# Fitting a helical minibinder to a NUMOD4 domain-containing protein

A site built largely from loops poses an awkward chemical problem: charged side chains, exposed backbone and nonpolar rings lie close together, and a binder must compensate for the water it displaces from the polar groups. The target here, a NUMOD4 domain-containing protein from the Terrabacteria group, presented such a surface to a 77-residue minibinder.

Target sequence: MIETVWKRIKGCEGQVFKQIRGGEFTYKVKGNSIELSRTNYSISKNTFKEALKYVPLENTVPVQHLPAPSYLFAILMDKRIRQNDW

Starting binder sequence: NFPFFFPNYEGLRMLRRILAELERQLAELERQINALAKQGTEEAEKRQPELYKEFNAVLDRIAEYQDMIDETEAALQ

Co-folded model of the target and the binder:
Amino acid sequence: MIETVWKRIKGCEGQVFKQIRGGEFTYKVKGNSIELSRTNYSISKNTFKEALKYVPLENTVPVQHLPAPSYLFAILMDKRIRQNDW
Amino acid sequence: NFPFFFPNYEGLRMLRRILAELERQLAELERQINALAKQGTEEAEKRQPELYKEFNAVLDRIAEYQDMIDETEAALQ
């Protein structure tokens, strides 16, 4: 699952995503991580792999033990990434 | 919420200074989280949830201040 989802994440590099509270962001792919436009933090592929255990998400609560839950939610629940698989 | 919003360049500089401090706090918390992950002890595992909570709270503040900066920049156009 993660390899398919990671390909989708890489394919959306530079596209606009919306956080749950309405803020917009993009990301750049750097190796096995993405660099967020709104902060100096990069989310690793492994963090997405762990977050995928909890999809579908109604909110960020199930992923609060992971870094950047708001960004994980925004990306994994976007139609371009989820593609009806969850 | 903007009860005392004053769109001027001094306010913008203040917001940017706060954002820079939040980014420093985020980097420090990231270092602490990475150090705990390498330890692999039961004590380290008990502390990680608290550090992630703090880290994620700082990230949320960064997003809030970035929103305020974006609004201030738009108002000054």
């Amino acid at each position: 699952m993660i390899e398919t989802v990671w390909k989708r994440i890489k394919g959306c590099e530079g596209q606009v995503f919306k956080q749950i509270r309405g803020g917009e962001f993009t990301y750049k792919v750097k190796g096995n991580s993405i660099e967020l436009s709104r902060t100096n933090y990069s989310i690793s592929k492994n963090t997405f792999k762990e977050a995928l255990k909890y999809v579908p998400l109604e909110n960020t609560v199930p992923v609060q033990h992971l870094p950047a839950p708001s960004y994980l939610f925004a990306i994994l629940m976007d139609k371009r990434i989820r593609q009806n698989d969850w | 919420n903007f009860p005392f919003f004053f769109p001027n360049y001094e306010g913008l500089r203040m917001l940017r200074r706060i954002l820079a401090e939040l980014e420093r706090q985020l980097a420090e918390l990231e270092r602490q989280i990475n150090a705990l992950a390498k330890q692999g002890t039961e004590e380290a595992e008990k502390r990680q949830p608290e550090l992630y909570k703090e880290f994620n709270a700082v990230l949320d503040r960064i997003a809030e201040y970035q929103d305020m900066i974006d609004e201030t920049e738009a108002a000054l156009q």

Every structure and outcome below was computed, and none was measured in a laboratory. Each trial introduced mutations into the baseline, meaning the best binder design up to that point.

## Trial 1

Binder Leu59 went to Lys, Gln66 to Tyr and Asp70 to Glu, all on helix 2. Leu59 had rested against target Thr39 and Ala68, while Gln66 lay against target Arg38 and Asp70 formed a salt bridge with it. The mutations greatly weakened predicted binding and were dropped. The variant could not be placed reliably, perhaps because lysine brought a charge into a sheltered spot.

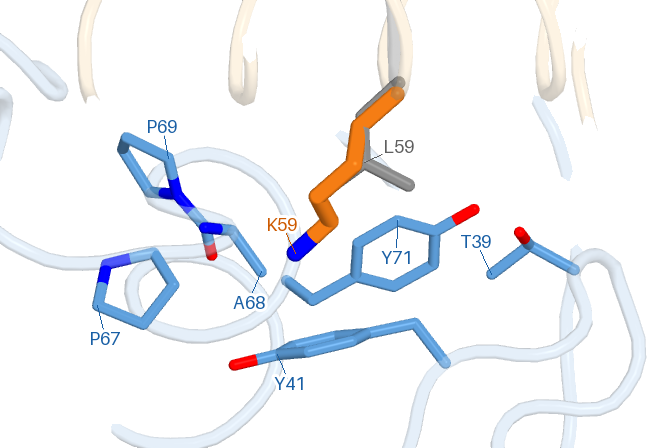
Leu59 to Lys, overlaid on the earlier pose near target Thr39, Tyr41 and Ala68, with the old side chain gray, the new one orange and target residues blue. Each close-up shows one of several predicted models, with close polar atoms joined by dashes; the text goes by what most predictions agree on, which may be fewer bonds.

## Trial 2

Tyr52 became Leu, Ile62 became Trp and Ala63 became Tyr. On the target, Tyr52 had contacted Pro67, Ile62 had grazed Arg38 and Thr39, and the Ala63 backbone had hydrogen-bonded to Arg38. Against the baseline, this variant ranked far lower for predicted binding and was discarded. No dependable arrangement emerged; two bulky rings may have crowded Arg38.

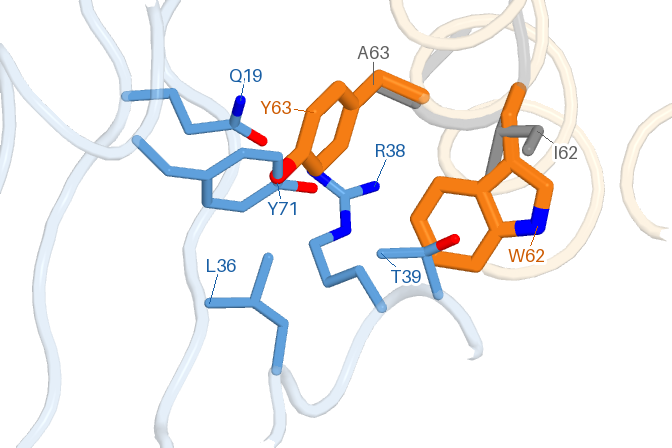
Ala63 to Tyr and Ile62 to Trp, overlaid on the earlier pose near target Arg38, Thr39 and Tyr71.

## Trial 3

Pro7 to Leu altered a binder loop, and Glu71 to Tyr altered helix 2. Neither original residue had steady contact with the target. The predicted result was an improvement in binding, and this became the baseline. The new side chains made no steady contact either, so the interface did not explain the gain.

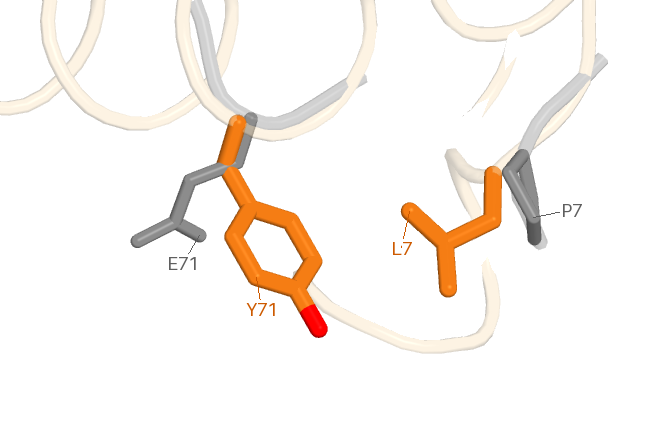
Pro7 to Leu and Glu71 to Tyr, with no target residue close enough to draw.

## Trial 4

Leu26 to Gln on helix 1 came with Pro49 to Val and Ala57 to Pro on helix 2. Leu26 had brushed target Thr39 and Tyr41; the others had no steady partner. Together they strengthened predicted binding and were carried forward.

Gln26 hydrogen-bonded to the backbone of target Thr39, which a leucine side chain cannot do, and Val49 met target His65. Elsewhere, binder Tyr52 gained target Leu66, binder Leu59 gained target Tyr41, and binder Asp60 hydrogen-bonded to target Ser70. Binder Glu23 lost its hydrogen bonds to target Thr39 and Asn40. The binder seemed to have reseated, and no single mutation could be credited.

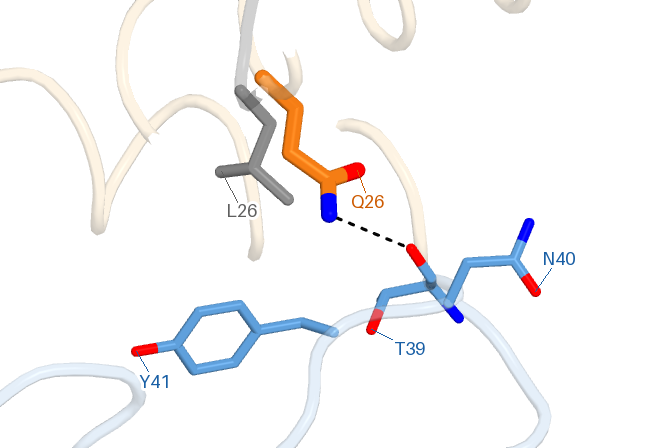
Leu26 to Gln beside target Thr39, Asn40 and Tyr41.

## Trial 5

Tyr52 went to Gln and Asn56 to Val. Tyr52 had covered target Leu66 and Pro67, while Asn56 had hydrogen-bonded to the target backbone at Leu66 and Ala68 and nestled against Pro67 and Pro69. The variant ranked far below the baseline for modelled binding and was dropped. Its placement was uncertain, plausibly because valine's side chain cannot hydrogen-bond and glutamine offers proline no aromatic face.

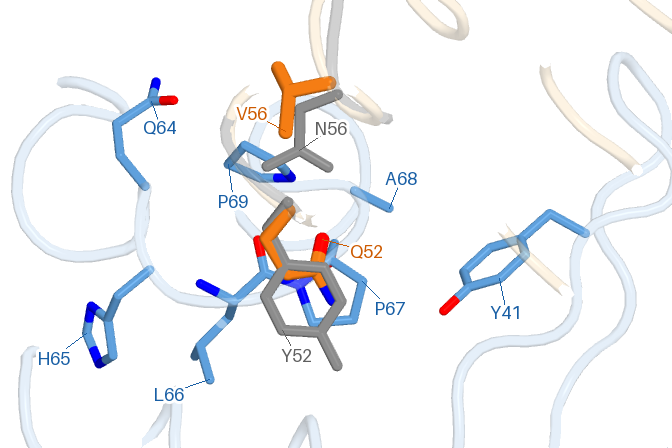
Asn56 to Val and Tyr52 to Gln, overlaid on the earlier pose along target Gln64 through Pro69.

## Trial 6

This trial combined Tyr52 to Ile, Phe55 to Met, Asn56 to His and Ala63 to Trp. Tyr52 and Asn56 had held the target loop around Pro67, Phe55 had contacted target Tyr41, and Ala63 had skimmed target Gln19, Arg38 and Tyr71. Adopting them would have meant a large loss of predicted binding, so the baseline stayed. No convincing complex formed, and lost ring contacts, altered hydrogen bonding or tryptophan's bulk could each have contributed.

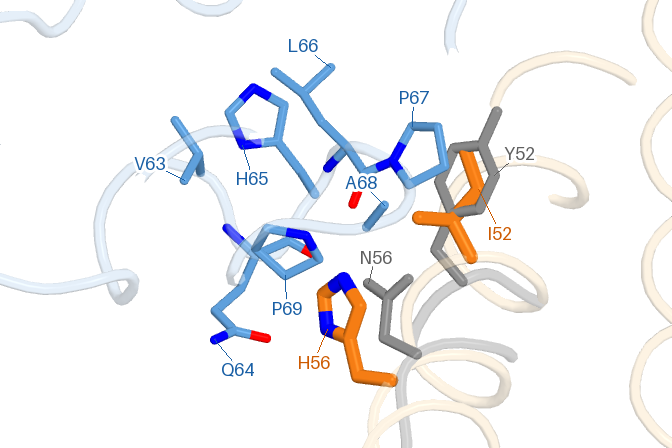
Asn56 to His and Tyr52 to Ile, overlaid on the earlier pose along target Val63 through Pro69.

## Trial 7

Phe55 went to Leu and Leu59 to Trp. Both had leaned on target Tyr41, with Leu59 also reaching target Thr39 and Ala68. The pair sharply weakened computed binding and was rejected. New contacts could not be assigned, but tryptophan may have been too large for leucine's space.

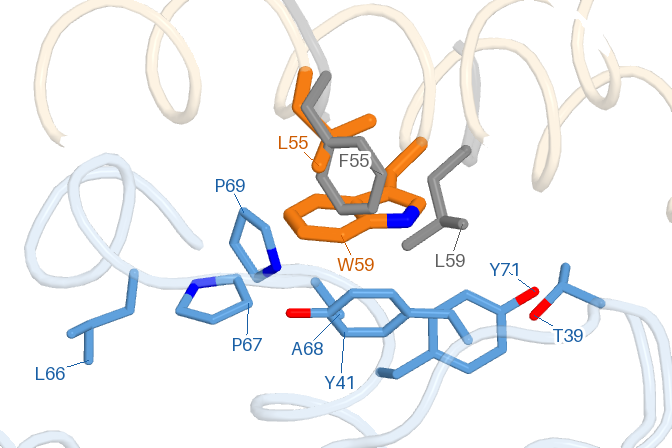
Leu59 to Trp and Phe55 to Leu near target Thr39, Tyr41 and Ala68.

## Trial 8

The mutations were Phe6 to Arg, Glu30 to Gln, Glu43 to Ala and Ala63 to Gly. Glu30, on helix 1, had lain against target Tyr41, and Ala63 had grazed target Gln19, Arg38 and Tyr71; the others lacked steady contacts. The variant ranked about level with the baseline for predicted binding and was not kept. Gln30 only brushed Tyr41, and Gly63 lightly touched target Arg38, Thr39 and Tyr71. The effects were presumably small or offsetting.

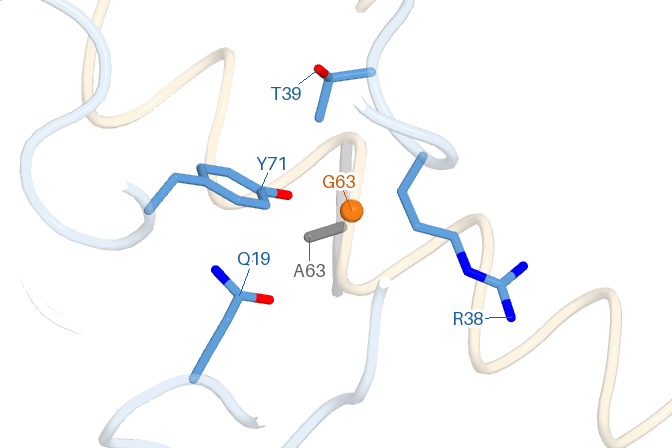
Ala63 to Gly near target Gln19, Arg38, Thr39 and Tyr71.

## Trial 9

Tyr52 went to Leu, Leu59 to Tyr and Asp60 to Leu. On the target, Tyr52 had covered Leu66 and Pro67, Leu59 had met Thr39, Tyr41 and Ala68, and Asp60 had hydrogen-bonded to Ser70. The computed result was a severe loss of binding, leaving the baseline in place. The complex was poorly defined. Crowding at position 59 was one possible cause, alongside removal of the Tyr52 ring and of Ser70's partner.

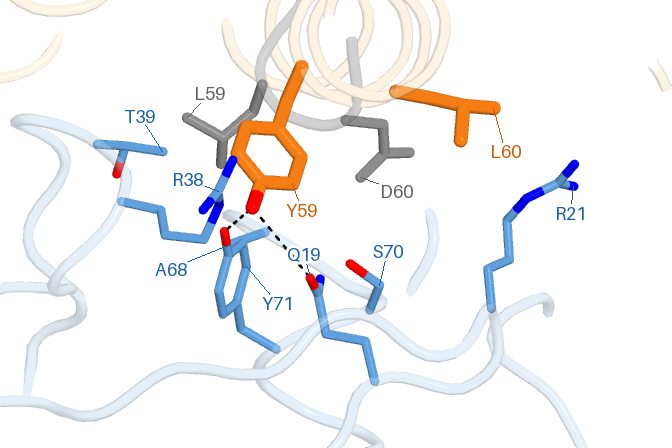
Leu59 to Tyr and Asp60 to Leu near target Thr39, Ala68, Ser70 and Tyr71.

## Trial 10

Glu30 to Val and Gln66 to Glu accompanied Tyr52 to Trp and Asn56 to His. The first two residues had touched target Tyr41 and Arg38 respectively, and the others had gripped the target's Pro67 loop. The set greatly weakened predicted binding and was dropped. No trustworthy placement resulted, so an aromatic residue at position 52 was evidently insufficient in this company.

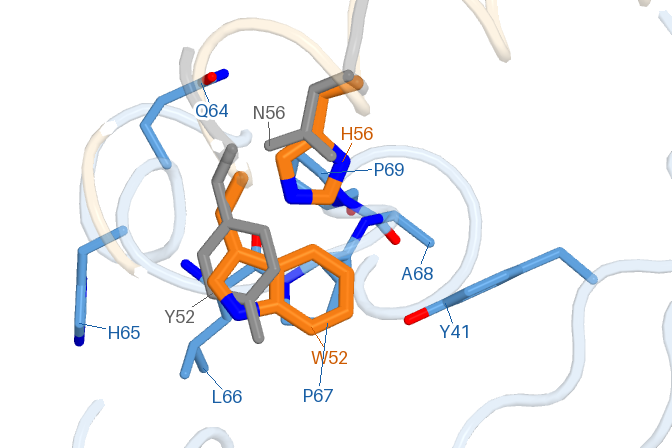
Asn56 to His and Tyr52 to Trp, overlaid on the earlier pose near target Tyr41 and Gln64 through Pro69.

## Trial 11

Phe55 to Met changed a partner of target Tyr41, and Asn56 to Lys changed the residue bonded to the target backbone at Leu66 and Ala68. Compared with the baseline, the variant ranked far lower for predicted binding and was discarded. It found no reliable seat even with Tyr52 intact. Lysine is long and can only donate hydrogen bonds, so it probably could not mimic asparagine's amide, though losing the phenyl ring may also have mattered.

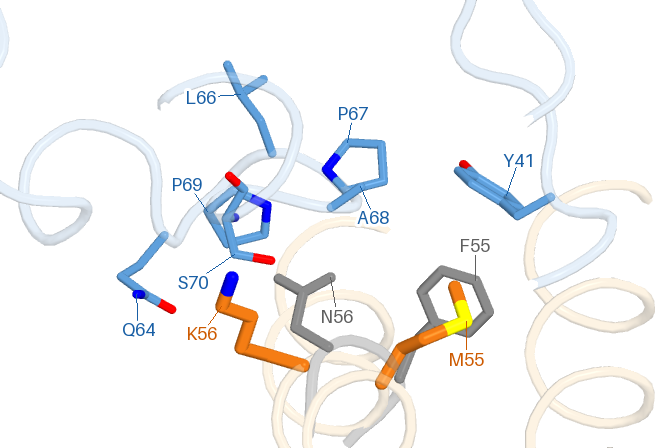
Asn56 to Lys and Phe55 to Met, overlaid on the earlier pose near target Tyr41, Leu66 and Ala68.

## Trial 12

Glu23 went to Gln and Ala63 to Gly. Glu23, on helix 1, no longer had a steady partner, and Ala63 had skimmed target Gln19, Arg38 and Tyr71. Taking on both brought an improvement in predicted binding and a new baseline. Gln23 made no steady contact and Gly63 merely grazed Tyr71, leaving the gain unexplained. Gly63 had also appeared in the neutral trial 8, hinting at a role for removing Glu23's charge, but its companions there differed.

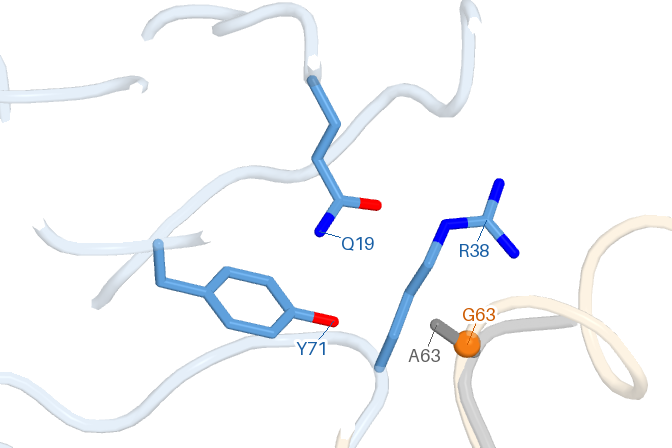
Ala63 to Gly near target Gln19, Arg38 and Tyr71.

## Trial 13

Glu30 went to Lys, Ile62 to Leu and Glu64 to Phe. Glu30 had rested on target Tyr41 and Ile62 on target Thr39, while Glu64 had just reached target Arg21. These mutations greatly weakened modelled binding and were not kept. Lys30 and Phe64 had no steady contacts, and Leu62 scarcely reached Thr39. Packing had loosened, and the shift toward positive charge may have suited this arginine-bearing site poorly.

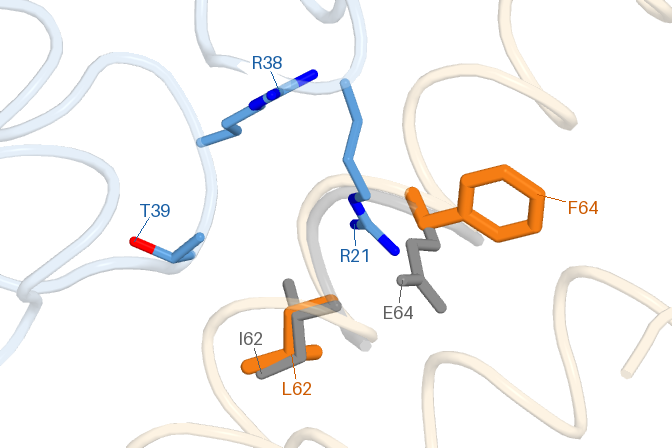
Ile62 to Leu and Glu64 to Phe near target Arg21, Arg38 and Thr39.

## Trial 14

Tyr52 to Thr and Asn56 to Leu replaced the pair holding target Leu66 through Pro69. The variant ranked far beneath the baseline for computed binding and was rejected. Its position could not be established. Leucine is roughly asparagine's size, suggesting that filling the space was not enough, although the missing tyrosine confounded that comparison.

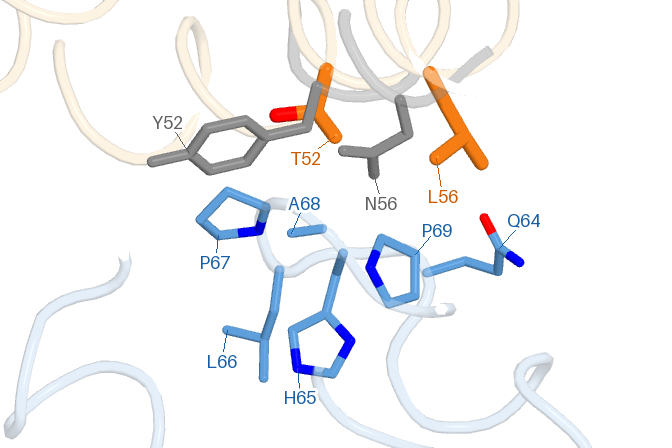
Asn56 to Leu and Tyr52 to Thr, overlaid on the earlier pose along target Gln64 through Pro69.

## Trial 15

Glu30 went to Val and Gln66 to Glu, at the contacts with target Tyr41 and Arg38 respectively. Adopting them would have brought a loss of predicted binding, so the baseline stood. Glu66 stayed against Arg38 without forming a salt bridge and added a hydrogen bond to the backbone of target Thr39. The shorter Val30 hardly reached Tyr41, which may have outweighed that new bond.

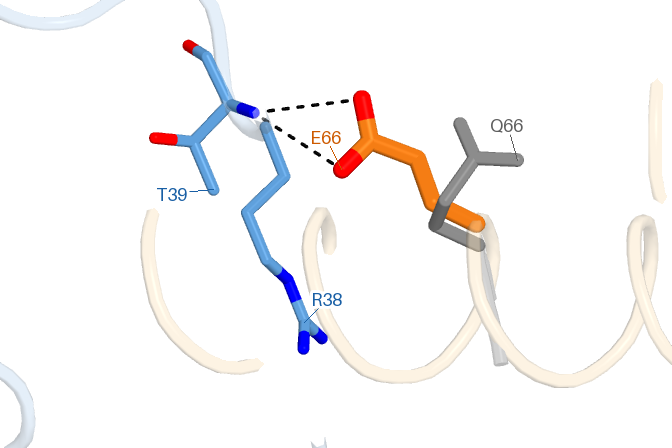
Gln66 to Glu beside target Arg38 and Thr39.

## Trial 16

Glu28 to Ser on helix 1 and Thr72 to Val on helix 2 changed residues without steady target contacts. They left predicted binding essentially unchanged and were not carried forward. Neither replacement engaged the target, which was consistent with that outcome.

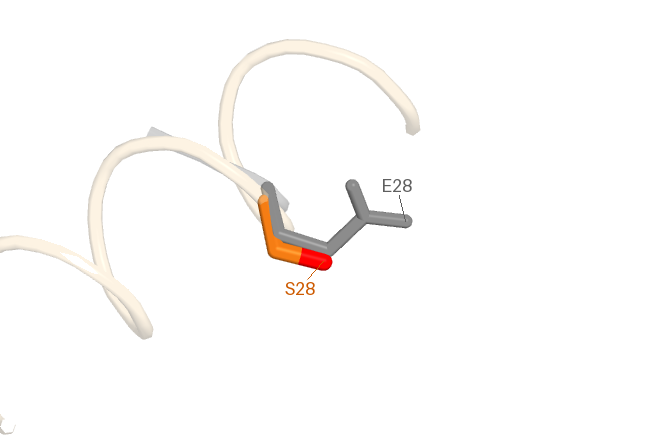
Glu28 to Ser, with no target residue close enough to draw.

## Trial 17

Met14 to Glu and Asn34 to Asp on helix 1 joined Lys53 to Gly and Ile62 to Val on helix 2. Only Ile62 had a steady partner, target Thr39. The variant ranked above the baseline for predicted binding and replaced it. Val62, branched near the backbone like isoleucine, kept the Thr39 contact, and the others gained none. They did make the binder more negative, possibly favoring its approach to the target's arginines, but direct contacts did not explain the gain.

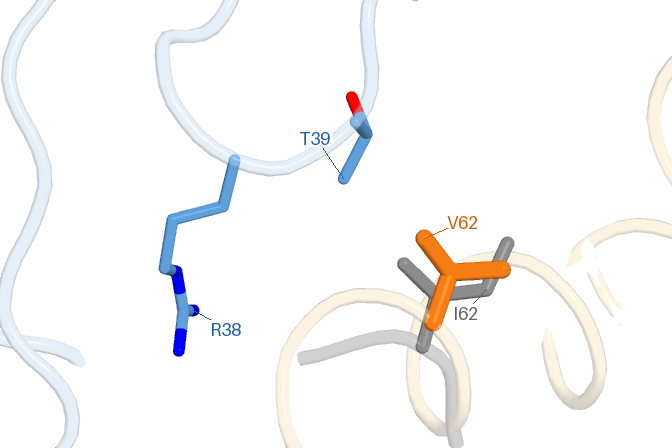
Ile62 to Val beside target Arg38 and Thr39.

## The final design

The best design came from trial 17 and also carried the mutations of trials 3, 4 and 12. It ranked far above the start for predicted binding, with a confidently modelled interface.

Final binder sequence: NFPFFFLNYEGLRELRRILAELQRQQAELERQIDALAKQGTEEAEKRQVELYGEFNPVLDRVGEYQDMIDYTEAALQ

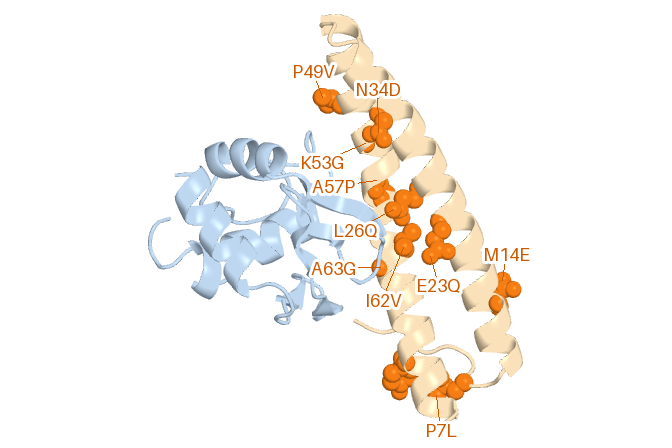
The final complex, with the target pale blue, the binder pale orange and side chains that differ from the start as orange spheres.

## What the predictions favored

Binder helix 2 carried most of the interface. The predictions favored aromatic Tyr52 against target Leu66 and Pro67, aromatic Phe55 against target Tyr41, and the short amide of Asn56 bonded to the target backbone at Leu66 and Ala68. Medium-sized, nonpolar Leu59 fitted among target Thr39, Tyr41, Ala68 and Tyr71. Every variant that altered any of these four fared far worse, although none was mutated alone.

Around that core, the favored design offered Gln26 to the backbone of target Thr39 and Asp60 to target Ser70 for hydrogen bonding. Compact Val49 and Val62 met target His65 and Thr39, and the longer Glu30 lay against target Tyr41. Target Arg38 was held by the Gly63 backbone, Gln66 and a salt bridge from Asp67.

With the caveat that mutations always came in groups, the predictions argued against bulky rings at binder positions 59, 62 and 63, lysine at 30, 56 or 59, and any exchange that sacrificed Tyr52, Phe55 or the hydrogen bonds from Asn56 to the target backbone.